# A nanobody interface with a SnoaL-like domain

The surface this nanobody covers on its target, a SnoaL-like domain-containing protein from Bacillales, is built from strands, helices and an adjoining loop, with nonpolar patches set among polar side chains.

Target: MVSKEIRDIIENYLEAYNSFETERMVELLDSDIKFRNISNGETTTETRGIQAFRELAEQSSTMFSSRRQTITDYSVINDKVEVGIDYEGILAVDFPNGLKSGDKLQLKGKTTFKINEGKISLIEDYS

Starting binder: EVQLVESGGGLVQPGRSLTLSCAASGFTVSTHWVGWYRQAPGKQRELVALIEGDYISYADSVKGRFTISRDNAKNSIYLQMNSLRPEDTALYYCAKVRITIGLNVTYRPDYWGQGTQVTVSS

Co-folded model of the target and the binder:
């Protein structure tokens, strides 16, 4: 069972993401925050520290005209919280040889969080 | 091991139709981004159609003429190509596409089939 305190932190993080509020996301993070993006079992992006995280989050925010991560479930695995996520977004930019501005994307994924002393210390996005 | 095998290509006259098939193994087409790409002589490979769940996207040049579809039981995707034109002549590839939209945003085809040739000529 995930505590209310931990759920509140995760939900505040995702609400800040959904609202394009990068500094609100950063305020919830430990100074040594580690972020990883994992796709098909492979780490494709990794950052460490607030500055690198902020830069990635700001770059990501410019690629959408709307975005939303919706929680579908919680589970606890060891010292981590695994959160089921429905992703939805409308692109603001074209991708080379692919998707176009205005395209709506819908994906399912998972995000794993680690919380230490009220701050998020690890975020792993799985898709 | 991910594998994608295209079939159904051939020589057809302008205005005719052709159906391409792509049999996938090593992953489930219903839960992943898959699509059709093509490469005409002297040109770069380009997206033709993309499918994942209920989402479908087409290149402007094929909208209204081509239809992508999926058969989950056969773990396959299809491309119905109607009203074919000489400029549709190309090697057609099926691809598994990696798309991420969380904090990190990426789009890239990861795995390709060998391709099937479509030639539209009178």
């Amino acid at each position: 069972m995930v505590s209310k305190e931990i759920r509140d932190i995760i939900e505040n993080y995702l609400e800040a993401y959904n609202s394009f509020e990068t500094e609100r996301m950063v305020e919830l993070l430990d100074s040594d925050i580690k972020f990883r993006n994992i796709s098909n079992g492979e780490t494709t992006t990794e950052t460490r520290g607030i500055q690198a995280f902020r830069e990635l989050a700001e770059q990501s925010s410019t690629m959408f005209s709307s975005r939303r991560q919706t929680i579908t479930d919680y589970s606890v695995i060891n010292d981590k919280v695994e959160v089921g996520i429905d992703y939805e977004g409308i692109l603001a930019v074209d991708f080379p040889n692919g998707l176009k501005s205005g395209d709506k994307l819908q994906l399912k994924g998972k995000t794993t969080f680690k919380i230490n002393e009220g701050k998020i210390s690890l975020i792993e996005d799985y898709s | 091991e991910v594998q994608l095998v295209e079939s159904g290509g051939g020589l057809v006259q302008p205005g005719r139709s052709l159906t391409l098939s792509c049999a996938a193994s090593g992953f489930t087409v219903s839960t992943h981004w898959v699509g059709w790409y093509r490469q005409a002589p002297g040109k770069q490979r380009e997206l033709v159609a993309l499918i994942e769940g209920d989402y479908i996207s087409y290149a402007d040049s094929v909208k209204g003429r081509f239809t992508i579809s999926r058969d989950n039981a056969k773990n396959s995707i299809y491309l119905q190509m109607n009203s074919l034109r000489p400029e549709d002549t190309a090697l057609y590839y099926c691809a598994k596409v990696r798309i991420t939209i969380g904090l990190n945003v990426t789009y890239r085809p990861d795995y390709w089939g060998q391709g099937t040739q479509v030639t539209v000529s009178s």

The structures and outcomes below are all computed predictions, untested by experiment. Residues are numbered sequentially along each chain, not by an antibody scheme. Each mutant is made from the running best, initially the starting binder, and compared with it.

## The middle of CDR3

The first mutant is I101H+L103K+N104L. Binder I101 rests against target Y87, L105 and L107, L103 against target F35, F53, L56 and A57, and N104 hydrogen-bonds to target T45. The changes leave a far weaker predicted binder, with no reliable pose. Polar groups probably suit the nonpolar patches poorly, though no single change can be blamed.

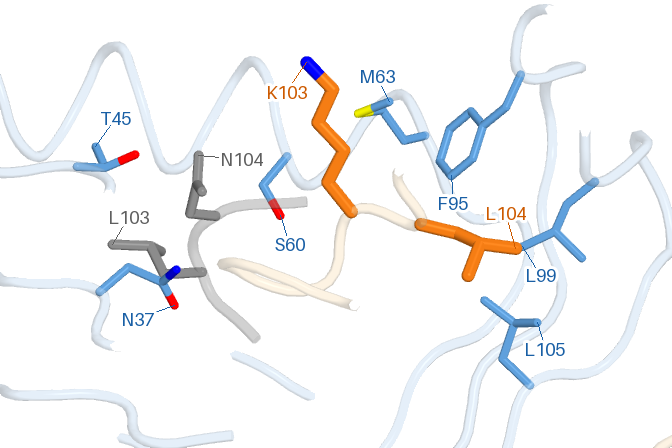
L103K and N104L on the earlier pose near target N37, T45 and M63, with old side chains gray, new ones orange and target residues blue. Throughout, dashed lines are the polar contacts of just the one model drawn; a bond that most other predictions lack is treated as absent in the text.

G102I replaces a glycine whose backbone hydrogen-bonds to target Y17. Afterward, the binder is predicted to hold on far more loosely than the running best. It cannot be placed with confidence; isoleucine, branching close to the backbone, may be the wrong shape here.

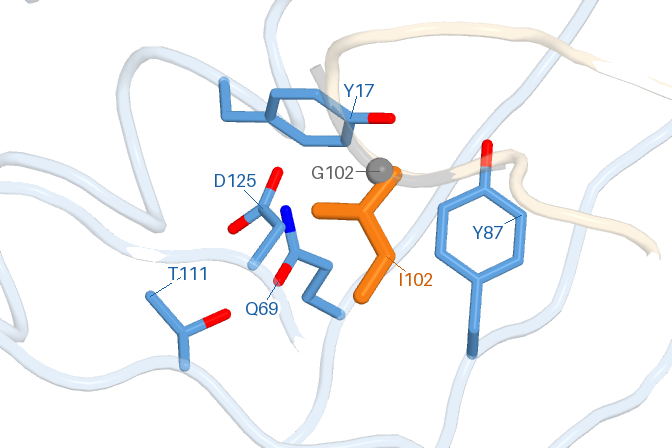
G102I beside target Y17, Y87 and D125.

L50M+L103K changes the CDR2 leucine touching target L99 and the CDR3 leucine touching target F35 and F53. Modelled binding comes out weaker, and the pose is uncertain. Burying lysine's charge is a plausible cost, but the methionine's share is unknown.

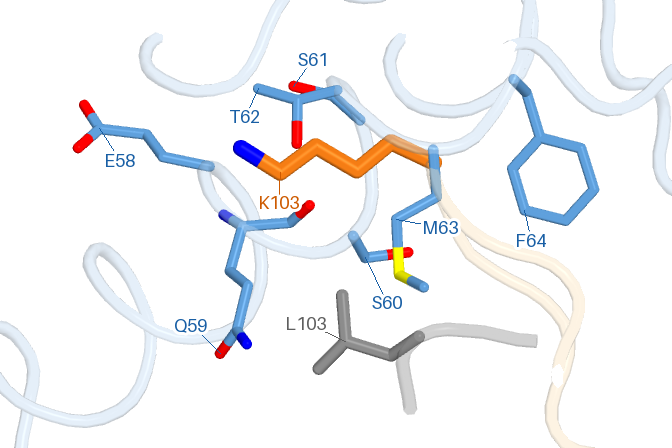
L103K on the earlier pose near target Q59, S60 and M63.

L103Y+V105Q alters the same CDR3 leucine and a valine lying against target M63, F64 and F95. Put simply, this mutant is expected to stick far less tightly. No clear pose emerges; both new side chains may be too large or polar for their surroundings.

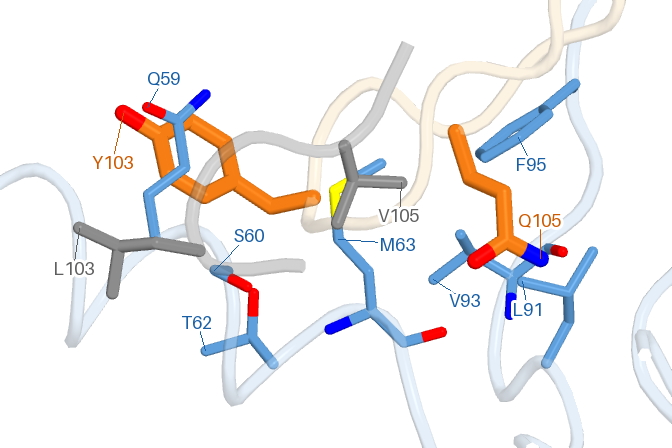
L103Y and V105Q on the earlier pose near target S60, M63 and F95.

L103Y alone swaps the leucine beside target F35 and L56 for an aromatic residue. It leaves a weaker predicted binder, again without a dependable pose. The milder loss suggests that V105Q adds harm of its own in the preceding pair.

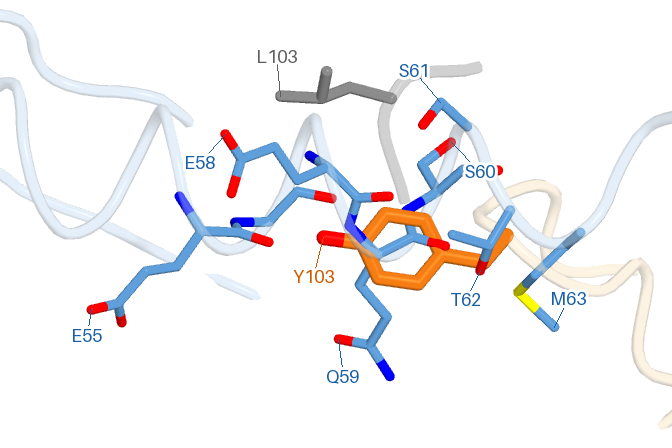
L103Y on the earlier pose near target L56, Q59 and S60.

L103A trims that leucine to a methyl group. After this change, the modelled binder holds on far more loosely. Its placement is unresolved, but alanine presumably cannot fill the nonpolar space that leucine occupies.

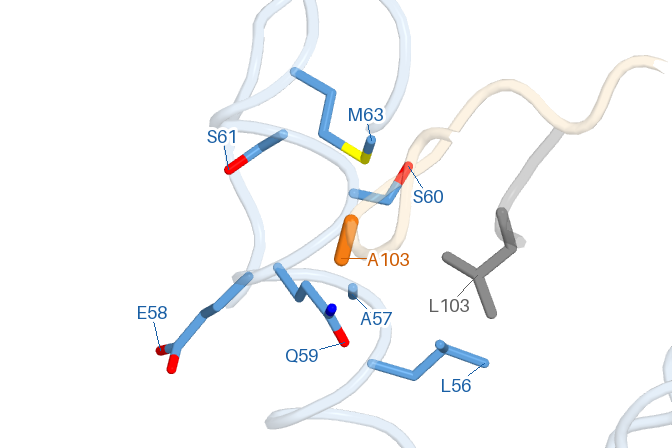
L103A on the earlier pose near target L56, A57 and S60.

L103P also affects the backbone, which here hydrogen-bonds to target S60 and D125. Computed binding comes out far weaker, with no settled pose. Proline lacks an amide hydrogen and restricts the loop, so it may disturb both bonding and packing.

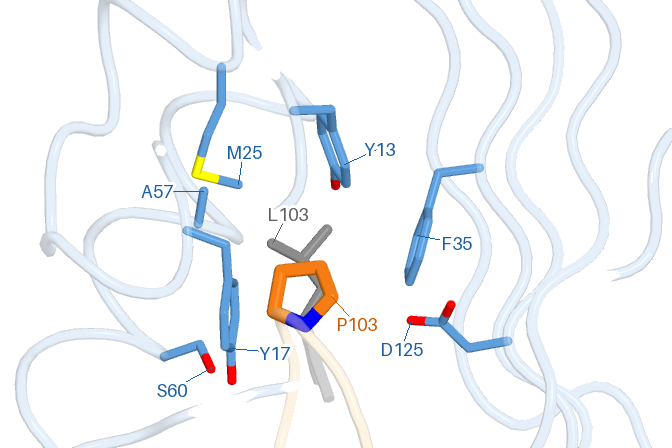
L103P among target F35, A57, S60 and D125.

T100L replaces a threonine that only grazes target N37, S39 and S127. The change is predicted to make the binder stick far less tightly. No trustworthy pose results, and such light contacts do not explain the loss, although leucine may be ill suited to these polar neighbors.

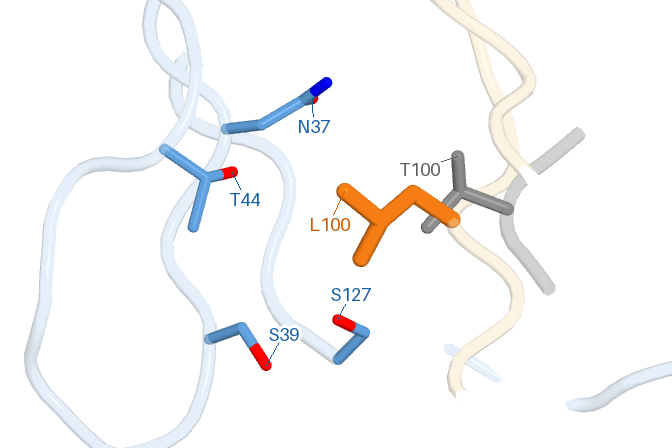
T100L beside target N37, S39 and S127.

## The CDR3 flanks and CDR2

Y107Q removes a ring that lies along the target loop at F95, N97, G98 and L99, hydrogen-bonding to the N97 backbone. It leaves a predicted binder about equally good, and is not kept. Glutamine still touches target N97 and L99, while binder I101 and N104 gain hydrogen bonds to target S127 and N37, respectively, perhaps offsetting the lost contacts.

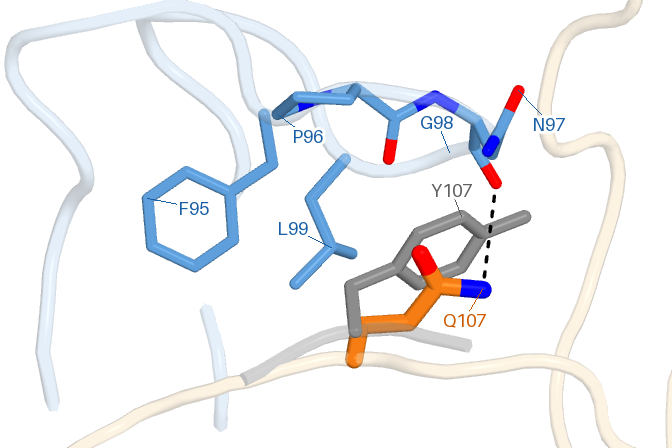
Y107Q against target F95, N97 and L99.

R98H replaces an arginine that forms a salt bridge with target E42. The modelled binder then holds on about as tightly as the running best, which stays unchanged. Histidine instead touches and hydrogen-bonds to target S39, so one polar contact seems to substitute for another.

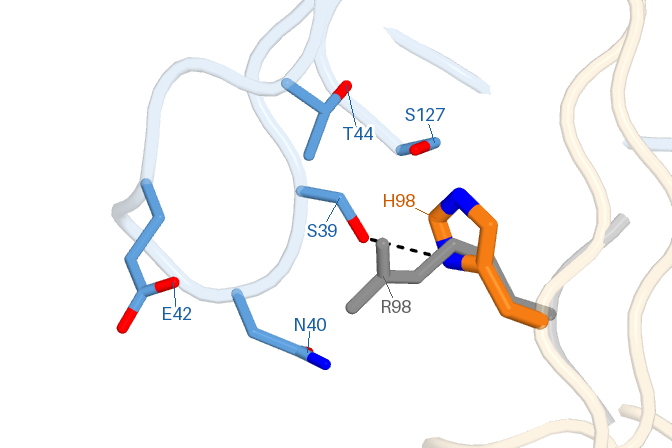
R98H near target S39 and E42.

E52K reverses the charge of a CDR2 residue with no steady target contact. Predicted binding comes out stronger, and this mutant becomes the running best. The lysine merely brushes target S127. Elsewhere, binder Y55 gains packing against target Q106 and L107, the I101 backbone bonds to target S127, and N104 loses its bond to target T45. The benefit may be indirect, or reflect attraction to a target that is acidic overall.

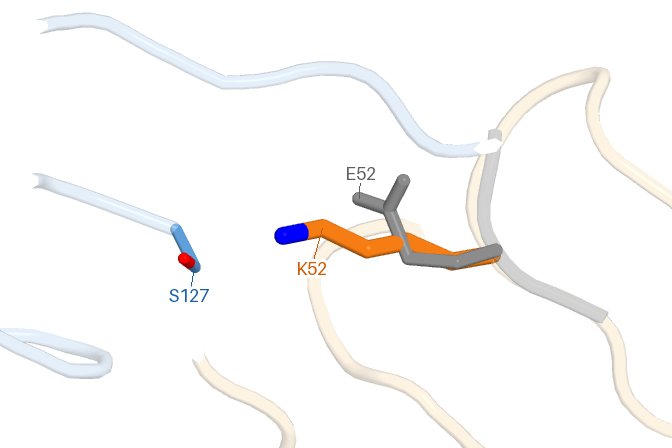
E52K near target S127, with the old binder laid onto the new pose.

Y55A+I101V+Y107D changes three packing residues: Y55 meets target Q106 and L107, I101 target Y87 and L107 through G109, and Y107 the target loop. In short, the mutant is expected to stick far less tightly. Its pose is uncertain; shrinking all three side chains probably removes too much packing.

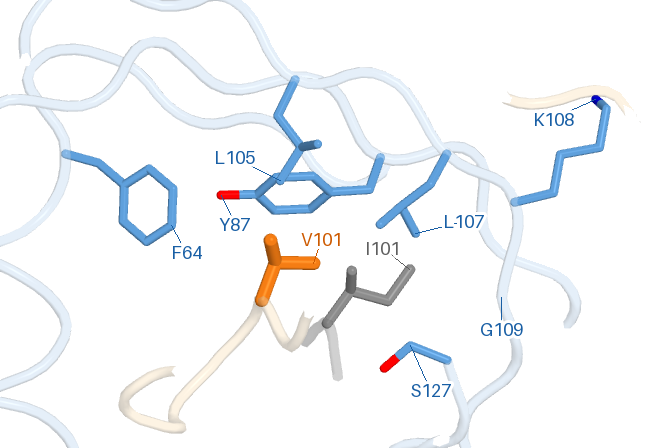
I101V among target Y87, L107 and G109.

Y107P replaces only the tyrosine lying against target F95, N97 and L99. It leaves a far weaker predicted binder that cannot be reliably placed. Since glutamine is tolerated here in the starting binder, proline's short reach or backbone constraint is a likelier cause than loss of the aromatic ring.

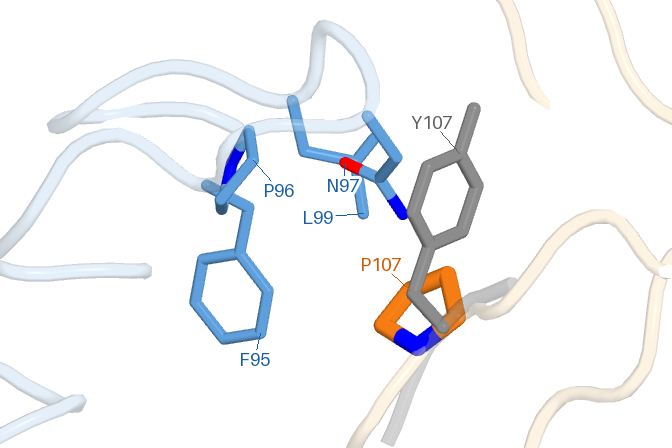
Y107P beside target F95, N97 and L99.

## Along the target's strands

In Y55F+T100N+G102R, the outgoing tyrosine hydrogen-bonds to the backbone of target Q106, the threonine touches target N37 and S39, and the glycine bonds to target Y17. After these changes, the binder is predicted to hold on more tightly, and all three are carried forward.

Binder F55 lies along target K104 through Q106, and N100 hydrogen-bonds to target N37. R102 keeps the backbone bond to target Y17, rests against target Q69, Y87 and D125, and hydrogen-bonds to target T111 and the backbones of K110 and Y126. Nearby bonds shift: binder I101 trades target S127 for Y87, L103 loses target D125, and N104 regains target T45. Arginine, slender near the backbone and polar at its tip, may fit where isoleucine does not, but its contribution is not isolated.

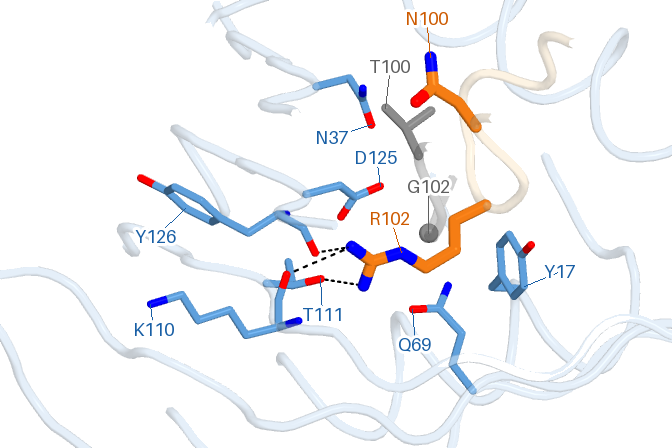
G102R and T100N among target Y17, N37, Q69, T111 and D125.

K52E+R102S+Y107L changes that arginine, the lysine skimming target L107 and S127, and the tyrosine on target F95, G98 and L99. Computed binding comes out far weaker than for the running best, with no convincing pose. Undoing the favorable charge reversal and losing arginine's reach may both contribute.

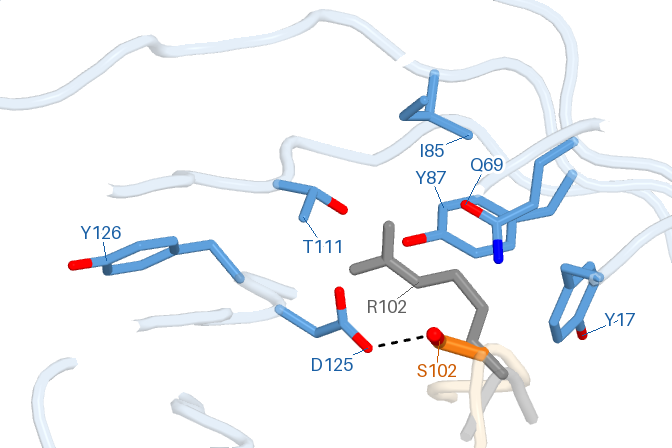
R102S among target Y17, Q69, T111 and D125.

W33Y+N104Y replaces the CDR1 tryptophan touching target L107 and the asparagine bonded to target T45. Put simply, the pair makes the modelled binder stick less tightly. Binder Y33 still meets target L107, and Y104 covers target F35, N37 and T45. Binder T31 loses its backbone bond to target N40, while N100 gains a bond to target S127. These mixed contacts do not clearly explain the decline.

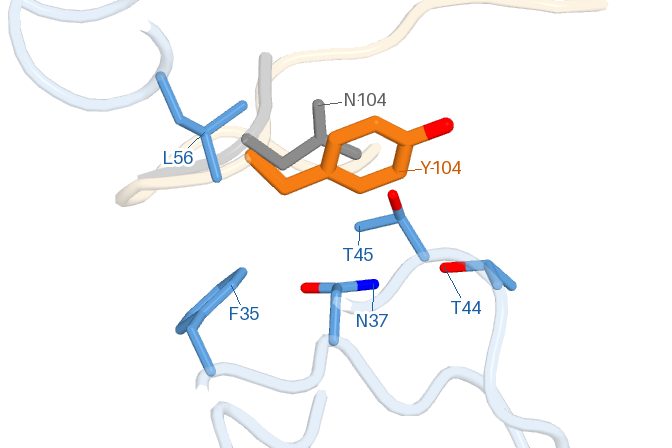
N104Y beside target F35, N37 and T45.

S57N+N104Y pairs the same change beside target T45 with one at a CDR2 serine that lightly touches target L99. It leaves a stronger predicted binder, which becomes the running best. Binder N57 only skims target L99, D103 and K104, whereas Y104 exchanges a hydrogen bond for packing across target F35, N37, T44, T45 and L56. That broad contact may help, with W33Y perhaps the liability in the preceding pair, but no mutant tests these changes singly.

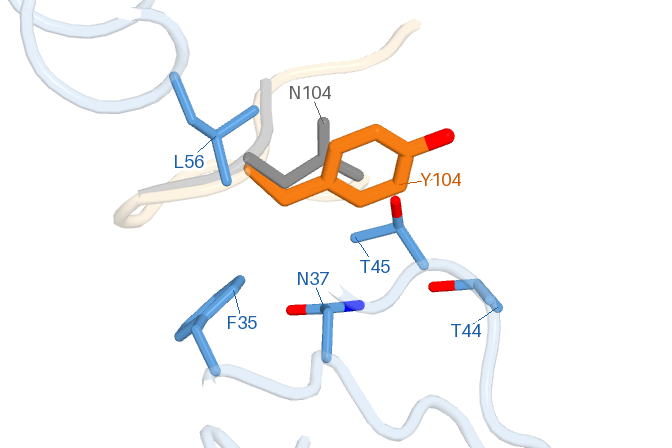
N104Y against target F35, N37, T44, T45 and L56.

## The interface as a whole

The best design overall carries E52K+Y55F+S57N+T100N+G102R+N104Y. It has a confidently modelled interface and is predicted to bind far better than the starting binder.

Final binder: EVQLVESGGGLVQPGRSLTLSCAASGFTVSTHWVGWYRQAPGKQRELVALIKGDFINYADSVKGRFTISRDNAKNSIYLQMNSLRPEDTALYYCAKVRINIRLYVTYRPDYWGQGTQVTVSS

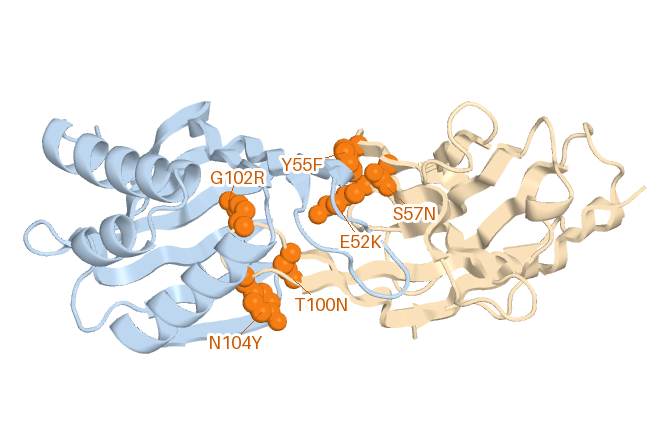
The final complex, with the target pale blue, the binder pale orange and side chains that differ from the start as orange spheres.

The predictions favor an interface carried by CDR3, with nonpolar side chains at binder I101, L103 and V105. Position 103 is the clearest case: leucine outperforms every replacement tried against the patch of target F35, F53, L56 and A57. Around this core, the favored combinations supply a small polar residue at 100, a long hydrogen-bonding arginine at 102 and a broad aromatic ring at 104.

In CDR2, the predictions prefer lysine to glutamate at 52, and the best designs retain an aromatic residue at 55. Binder position 107 accepts tyrosine or glutamine, and 98 arginine or histidine. The changes to avoid are proline at 103 or 107, alanine or tyrosine at 103, leucine at 100, isoleucine at 102 and, on less direct evidence, charged or polar groups facing the target's nonpolar patches.